The binder covers a patch of its target built around a strand edge, with a neighbouring strand, stretches of helix and a loop carrying aromatic side chains. The target is the transcriptional regulator MraZ from Chloroflexota, and the binder is a nanobody. All structures and binding changes here are computed from modelled interfaces, not measured.

Target sequence: MWGIVGGNAAMLGGQYECRLDQKGRIAVPAKLRKEFDAGLVLTRGVDKCLVLYSPTEWQKVAEKHSYSPFSPSKERMLNRLMFANSYELGLDGQGRIQIPPPLREHAQITDAVVIIGQNTYAEVWSKEQWDNQKLLIDEQAWQLAEGIEKR

Starting nanobody: QVQLQESGGGLVQPGGSLTLSCAASGYTKDIGPMGWFRQAPGKENEGVAAITKITNITTYADSVKGRFTISRDNAKDTVYLRMNSLKPEDTAIYYCASKKGDRLGGGEFDYWGQGTQVTVSS

In silico complex, binder last:
Amino acid sequence: MWGIVGGNAAMLGGQYECRLDQKGRIAVPAKLRKEFDAGLVLTRGVDKCLVLYSPTEWQKVAEKHSYSPFSPSKERMLNRLMFANSYELGLDGQGRIQIPPPLREHAQITDAVVIIGQNTYAEVWSKEQWDNQKLLIDEQAWQLAEGIEKR
Amino acid sequence: QVQLQESGGGLVQPGGSLTLSCAASGYTKDIGPMGWFRQAPGKENEGVAAITKITNITTYADSVKGRFTISRDNAKDTVYLRMNSLKPEDTAIYYCASKKGDRLGGGEFDYWGQGTQVTVSS
Repeated sequence: MWGIVGGNAAMLGGQYECRLDQKGRIAVPAKLRKEFDAGLVLTRGVDKCLVLYSPTEWQKVAEKHSYSPFSPSKERMLNRLMFANSYELGLDGQGRIQIPPPLREHAQITDAVVIIGQNTYAEVWSKEQWDNQKLLIDEQAWQLAEGIEKR
Repeated sequence: QVQLQESGGGLVQPGGSLTLSCAASGYTKDIGPMGWFRQAPGKENEGVAAITKITNITTYADSVKGRFTISRDNAKDTVYLRMNSLKPEDTAIYYCASKKGDRLGGGEFDYWGQGTQVTVSS
């Protein structure tokens, strides 16, 4: 079940807006930077978003999925999808990361960005894609409420 | 161009220790993950240990886990393999290798050293 970490009322607690600059960089929210002082891994999400892992959390993901840098052709299809699109990045002096072009293309990130904390990881969305997700959730809630009333 | 040069190999008794070094030179900004492979006589190359450039995420072959430790000094563009509790089956030519760029999965290792011999015998 997909959920939103933070909402309009909780934007200060877990939802952060920023913009992609001309060099393809976004600022990691100051509240989250401690988790990424030693770098981070950025990968594509199942949805049209990106997932941002701390090194510690990425190590757990890699172990769970039997990641191997030595023999990529032996990985299962799911592991190939995950790991071939994973990049290590470091914060610059202003707390920014440069999003690799293939990841920007996947998440359709061109300008406005929303970063959402998700407990052990974060998601990076274009603002447009995030607003569409919010609209989908609202539509599903309305449909459920409408179905309950009509029963 | 990137060149990788291994050092630190030699002859050691079972249970002994060695530390291998691999120094990178040339356009080292092109280098991402680095690691070690080994090839024993009559066998295929096998991955031993790898470490990422920025996040220091390490991976080990099951056969060496707990005995070998990989580390990296980015200021010197050098990766190290500390090998403890060495066994005769660890006898091999050890090759340093690296991948281009910041991608963690996919692709082959792009740069290779010439290798250094490690012999574990009584």

Numbering is sequential along each chain and follows no antibody scheme. At the start, the binder's CDR2 residues T52 through T55 hydrogen-bond to target E88, while CDR3 residues D102 and L104 pair with the backbone of the same strand. Binder I57 rests on target helix residues P55 and W58. At the target's loop, binder F37 and A50 meet F70, and binder K99 bonds to the backbone of P69.

## Step 1: Positions 57 and 106

What does I57→M/G106→R, lengthening side chains in CDR2 and CDR3, do?

Result: The pair is predicted to be tolerated, with little change, so the starting design remains the current lead. Methionine keeps isoleucine's packing on target P55 and W58 and adds Q59. Where glycine only grazes target A84, arginine lies against Y67 and bonds to the S68 backbone. The extra contacts bring no evident gain.

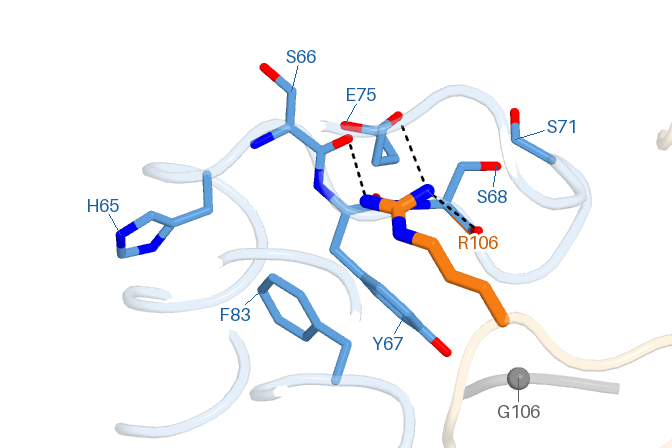
G106→R near target Y67 and S68, with the old side chain gray, the new one orange and target residues blue. In every panel, a dashed line is a polar contact in that particular model; the discussion ignores those that don't recur across predictions.

## Step 2: Position 54

How does I54→W, a large aromatic swap in CDR2, fare?

Result: The predicted effect is neutral, and the swap is not kept. Tryptophan retains the contacts with target E88 and L89 and reaches G90. Elsewhere, the binder gains packing on target Y67, but its T52 loses the bond to E88 and its T55 leaves G39 and L40. Gains and losses may cancel.

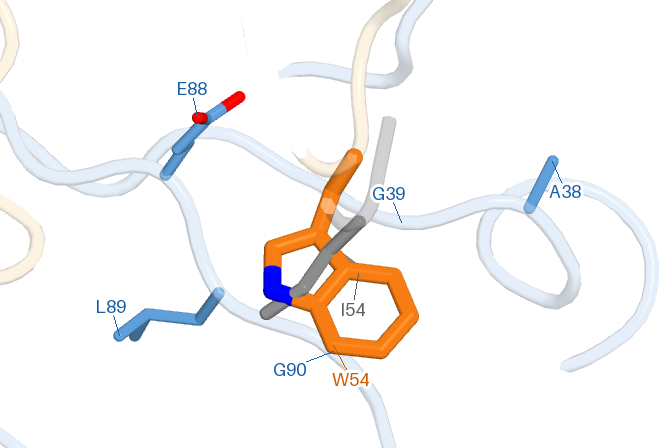
I54→W beside target E88, L89 and G90.

## Step 3: Position 33

What follows when P33→E puts an acid in CDR1?

Result: The swap is computed to be favorable and joins the current lead. Proline has no consistent contact with the target, and glutamate only brushes target P69, so the contacts do not explain the gain. Removing proline's backbone constraint might let CDR1 settle differently.

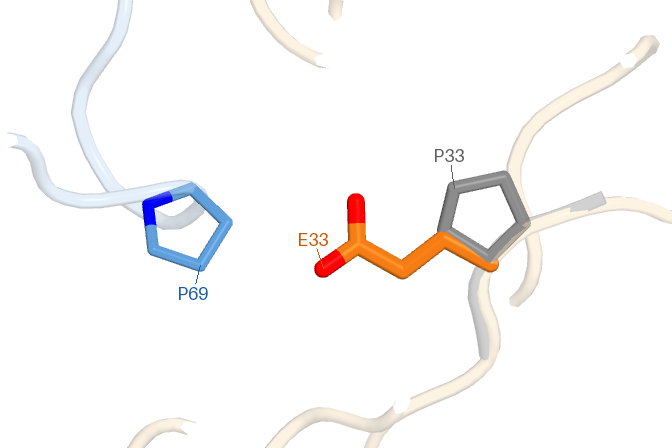
P33→E near target P69.

## Step 4: Position 103

Does R103→T, trading a long charged CDR3 side chain for a short polar one, matter?

Result: It is predicted to diminish binding and is dropped. Both residues lie against target Y87, but only arginine hydrogen-bonds to the backbone of target A84. In this arrangement of CDR3, threonine is probably too short to supply that bond.

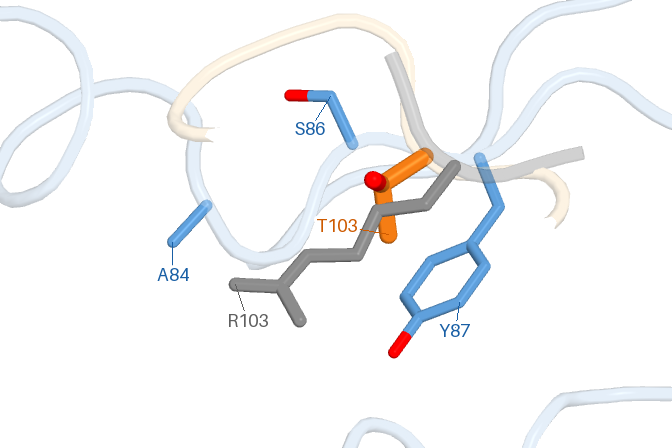
R103→T with target A84, S86 and Y87.

## Step 5: Position 55

What happens when T55→Q places a longer polar side chain in CDR2?

Result: The predicted effect is strongly negative, so T55 stays. Threonine nestles against target G39, L40 and P55 and bonds to E88 through both backbone and side chain. The variant cannot be placed reliably on the target, leaving its contacts unknown. Glutamine plausibly cannot reproduce this close fit.

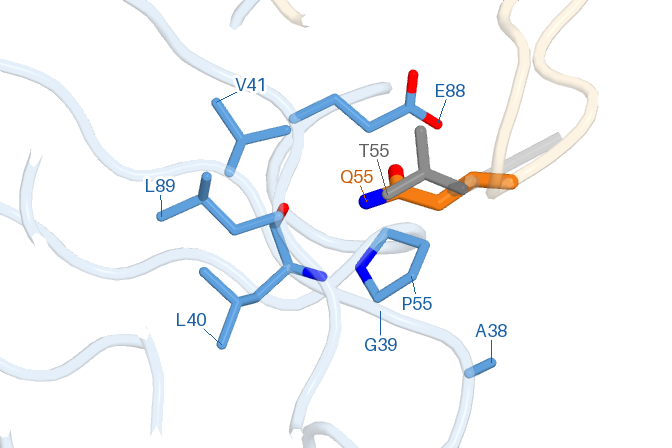
T55→Q among target G39, L40, P55 and E88.

## Step 6: Positions 57 and 103

How does I57→L/R103→T compare with the current lead?

Result: The pair is computed to be unfavorable and is set aside. Leucine keeps target Q59 but exchanges P55 and W58 for A62 and Y67, and binder T58 loses its backbone bond to Q59. T103 again lacks the bond to target A84. That swap is unfavorable alone on this design, so leucine's share is unclear.

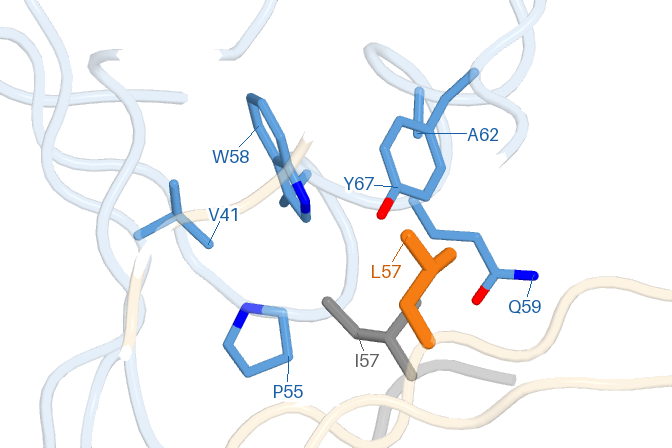
I57→L with target P55, W58, Q59, A62 and Y67.

## Step 7: Positions 57 and 99

What about I57→L/K99→R, two chemically conservative swaps?

Result: Together they are predicted to be damaging, and neither is kept. Leucine touches target W58 and Q59 but loses P55. Arginine bonds to the backbone of target P69, which K99 only skims in the current lead. Lost packing on P55, common to both leucine variants, may contribute, though neither swap is tested alone.

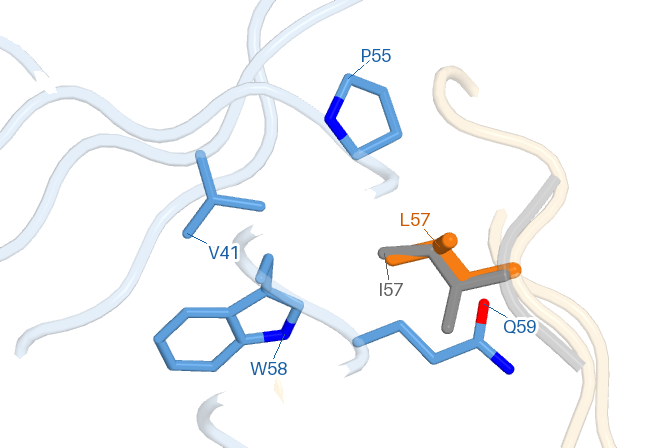
I57→L beside target V41, P55, W58 and Q59.

## Step 8: Positions 105 and 108

What comes of G105→I/E108→D, adding a hydrophobic side chain and shortening an acid in CDR3?

Result: The pair is predicted to boost binding, and both swaps enter the current lead. Glycine makes only glancing contact with target Y67, F83 and A84. Isoleucine instead sits against V41, W58, S86 and E88 and pairs with the S86 backbone, much as binder L104 does in the starting design. Aspartate bonds to the side chain and backbone of target S73, which glutamate hardly reaches.

The backbone pairing with target E88 also passes from binder D102 to R103, so CDR3 appears to slide along the strand by one residue. Hydrophobic burial and the new polar bonds could both help, but their contributions cannot be separated.

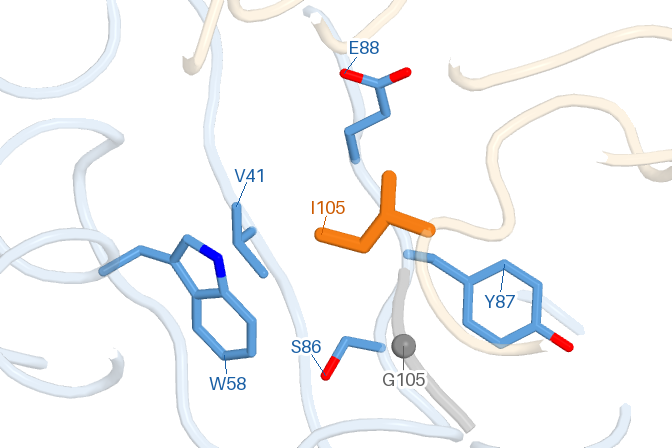
G105→I with target V41, W58, S86 and E88, the old binder laid onto the new pose.

## Step 9: Positions 50 and 103

How does the interface respond to the aromatic rings of A50→F/R103→F?

Result: The predicted effect is negative, and the current lead stands. Alanine touches target F70, whereas F50 finds no stable partner, and binder F37 and T59 lose F70 too. F103 keeps the backbone pairing with target E88 while its packing moves from E88 to L89. Crowding near the target loop is a plausible cause, though the swaps are not separated.

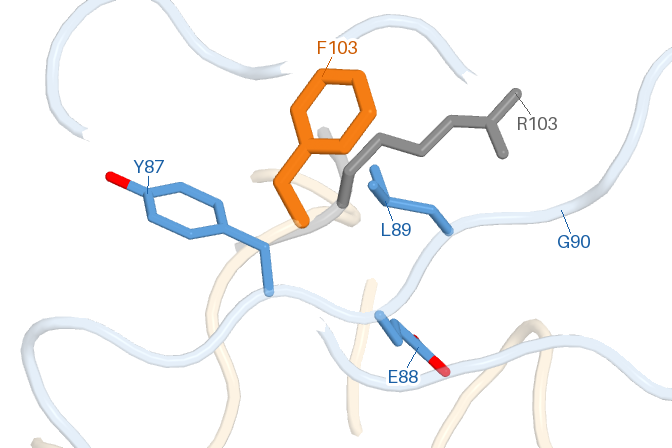
R103→F near target Y87, E88, L89 and G90.

## Step 10: Position 52

What does T52→V, exchanging a hydroxyl for a methyl in CDR2, do?

Result: It is computed to be highly unfavorable and is discarded. Threonine hydrogen-bonds to target E88, while the valine variant yields no dependable model of the complex. That bond also disappears in step 2 without a net penalty, so the trouble may include putting a nonpolar group beside the target's carboxylate.

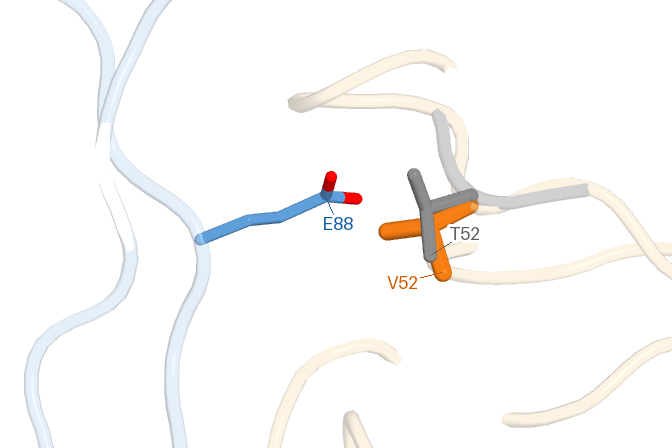
T52→V beside target E88, the variant laid onto the earlier design's pose.

## Step 11: Position 55

How does T55→S, which keeps the hydroxyl and removes the methyl, fare?

Result: Serine is predicted to diminish binding, so threonine remains. S55 still touches target P55 and bonds to the A38 backbone, but gives up G39, L40 and the bonds to E88. Taken with step 5, this suggests that threonine's short, branched shape both fills the space and aims the hydroxyl.

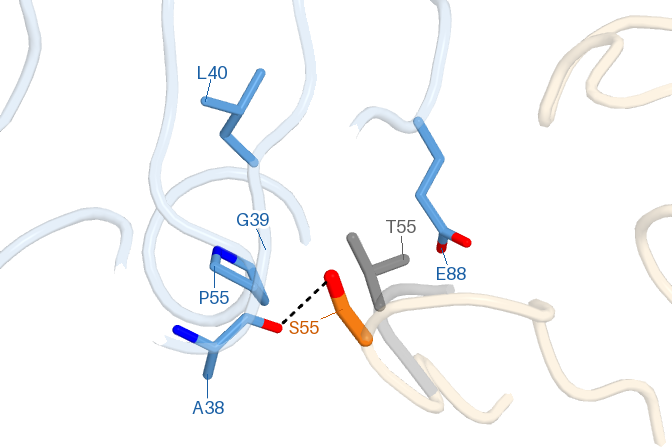
T55→S with target A38, G39, L40, P55 and E88.

## Step 12: Position 107

What happens when G107→W brings the largest side chain into CDR3?

Result: The swap is predicted to be severely damaging and is not adopted. Glycine lightly touches target P69, P72 and A84, while tryptophan leans on R80. Binder K99 and R103 lose their bonds to the target backbone, and I105 leaves target V41. Accommodating the ring seems to disturb the rest of CDR3.

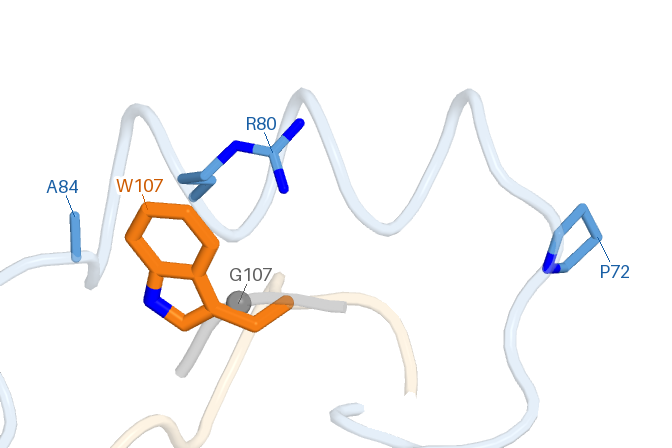
G107→W near target P72, R80 and A84.

## Step 13: Position 105

What does I105→F, from a branched side chain to an aromatic one, change?

Result: The predicted effect is strongly negative, and I105 stays. Phenylalanine keeps target W58 and adds F83, but loses V41, S86 and E88. The backbone pairing with target S86 returns to binder L104, and R103 loses its pairing with E88. In this model, the arrangement from step 8 appears to come undone.

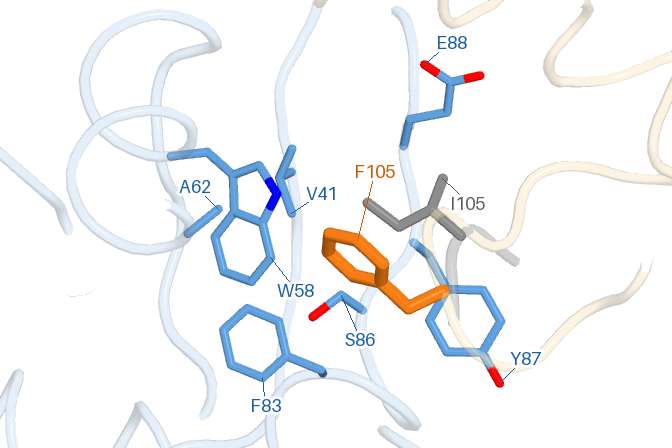
I105→F among target V41, W58, F83, S86 and E88.

## Step 14: Positions 99 and 109

How does K99→I/F109→L, with aliphatic residues near both ends of CDR3, turn out?

Result: The pair is computed to be very unfavorable and is dropped. The K99 bond to the target's P69 backbone and the F109 packing on target F70 both vanish, and neither replacement makes a lasting contact. The binder shifts, and its A50 and T59 also leave F70. A looser hold on the target loop probably matters, though neither swap can be singled out.

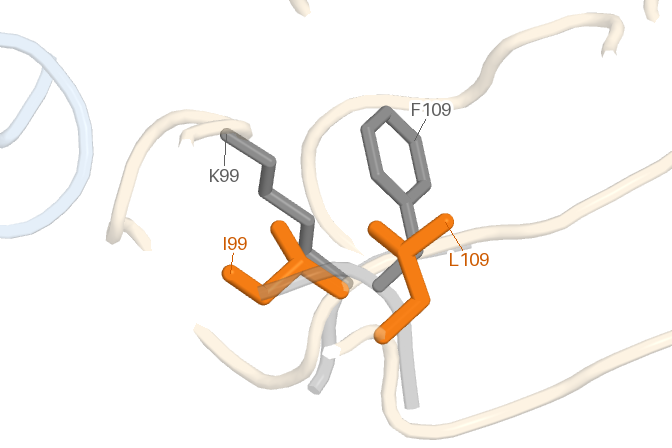
K99→I/F109→L, the old binder laid onto the new pose, with no target residue close enough to draw.

## Step 15: Position 103

What does R103→T do on the current lead, which now carries I105 and D108?

Result: Here it is predicted to be advantageous and is carried forward. Threonine keeps arginine's backbone pairing with target E88, and its packing moves from E88 to L89. Unlike in step 4, arginine has no bond to target A84 to lose. The position now pairs with a strand, a setting that may suit beta-branched threonine.

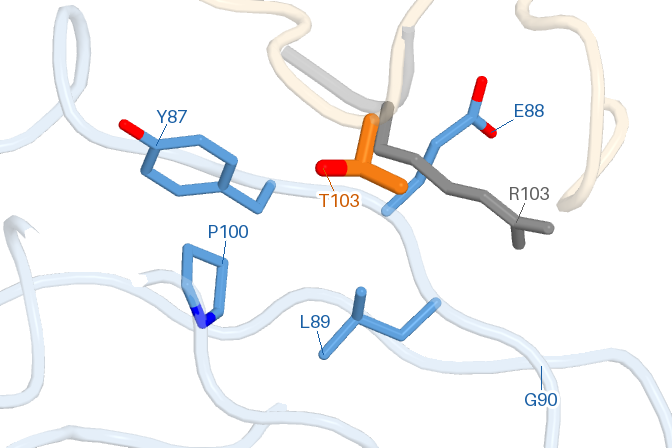
R103→T beside target Y87, E88, L89 and G90.

## Step 16: Positions 99 and 105

What is the effect of K99→M/I105→F in CDR3?

Result: The pair is predicted to diminish binding sharply, and neither swap is kept. Methionine touches target P69 without lysine's hydrogen bond. Phenylalanine this time retains isoleucine's contacts and adds target Y87, while binder T103 leaves L89 and D108 loses its bond to the S73 backbone. The contacts do not fully explain so large a drop, although both F105 variants fare poorly.

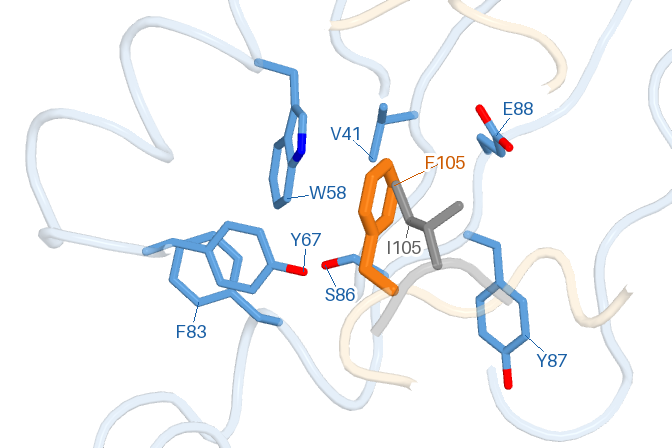
I105→F with target V41, W58, S86, Y87 and E88.

## What the predictions favor

The best design overall comes from step 15 and carries P33→E/R103→T/G105→I/E108→D. It is computed to be far more favorable than the start, and its interface is modelled with confidence.

Final nanobody: QVQLQESGGGLVQPGGSLTLSCAASGYTKDIGEMGWFRQAPGKENEGVAAITKITNITTYADSVKGRFTISRDNAKDTVYLRMNSLKPEDTAIYYCASKKGDTLIGGDFDYWGQGTQVTVSS

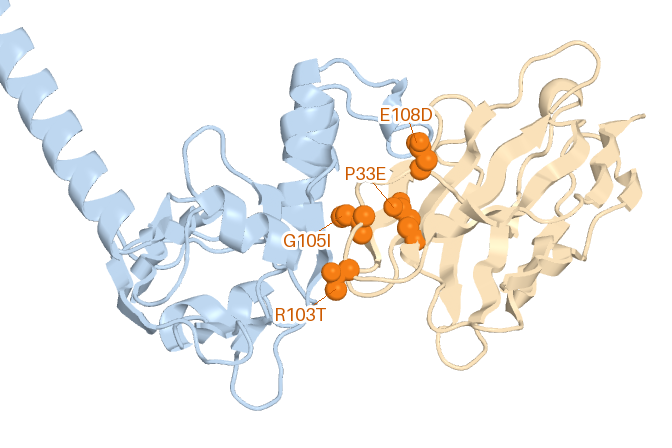
The final complex, with the target pale blue, the binder pale orange and side chains that differ from the start as orange spheres.

The predictions favor a binder that surrounds target E88 with hydrogen bonds from CDR2, with threonine at binder positions 52 and 55. Position 57 suits a hydrophobic side chain that reaches target P55 and W58, as isoleucine does. In CDR3, they favor beta-branched T103 and I105 paired with the target strand, with I105 against target V41 and W58 and a short acid at 108 bonding to target S73. Threonine at 103 helps only once that arrangement is in place. Glutamate at 33 is favored for reasons the contacts leave open.

Around target P69 and F70, the favored binder keeps small A50, aromatic F37 and F109, and the hydrogen-bond donor K99, although the evidence here comes from contacts and combined swaps. The predictions argue against valine at 52, a longer or smaller side chain at 55, and bulky aromatics at 105 or in place of G107.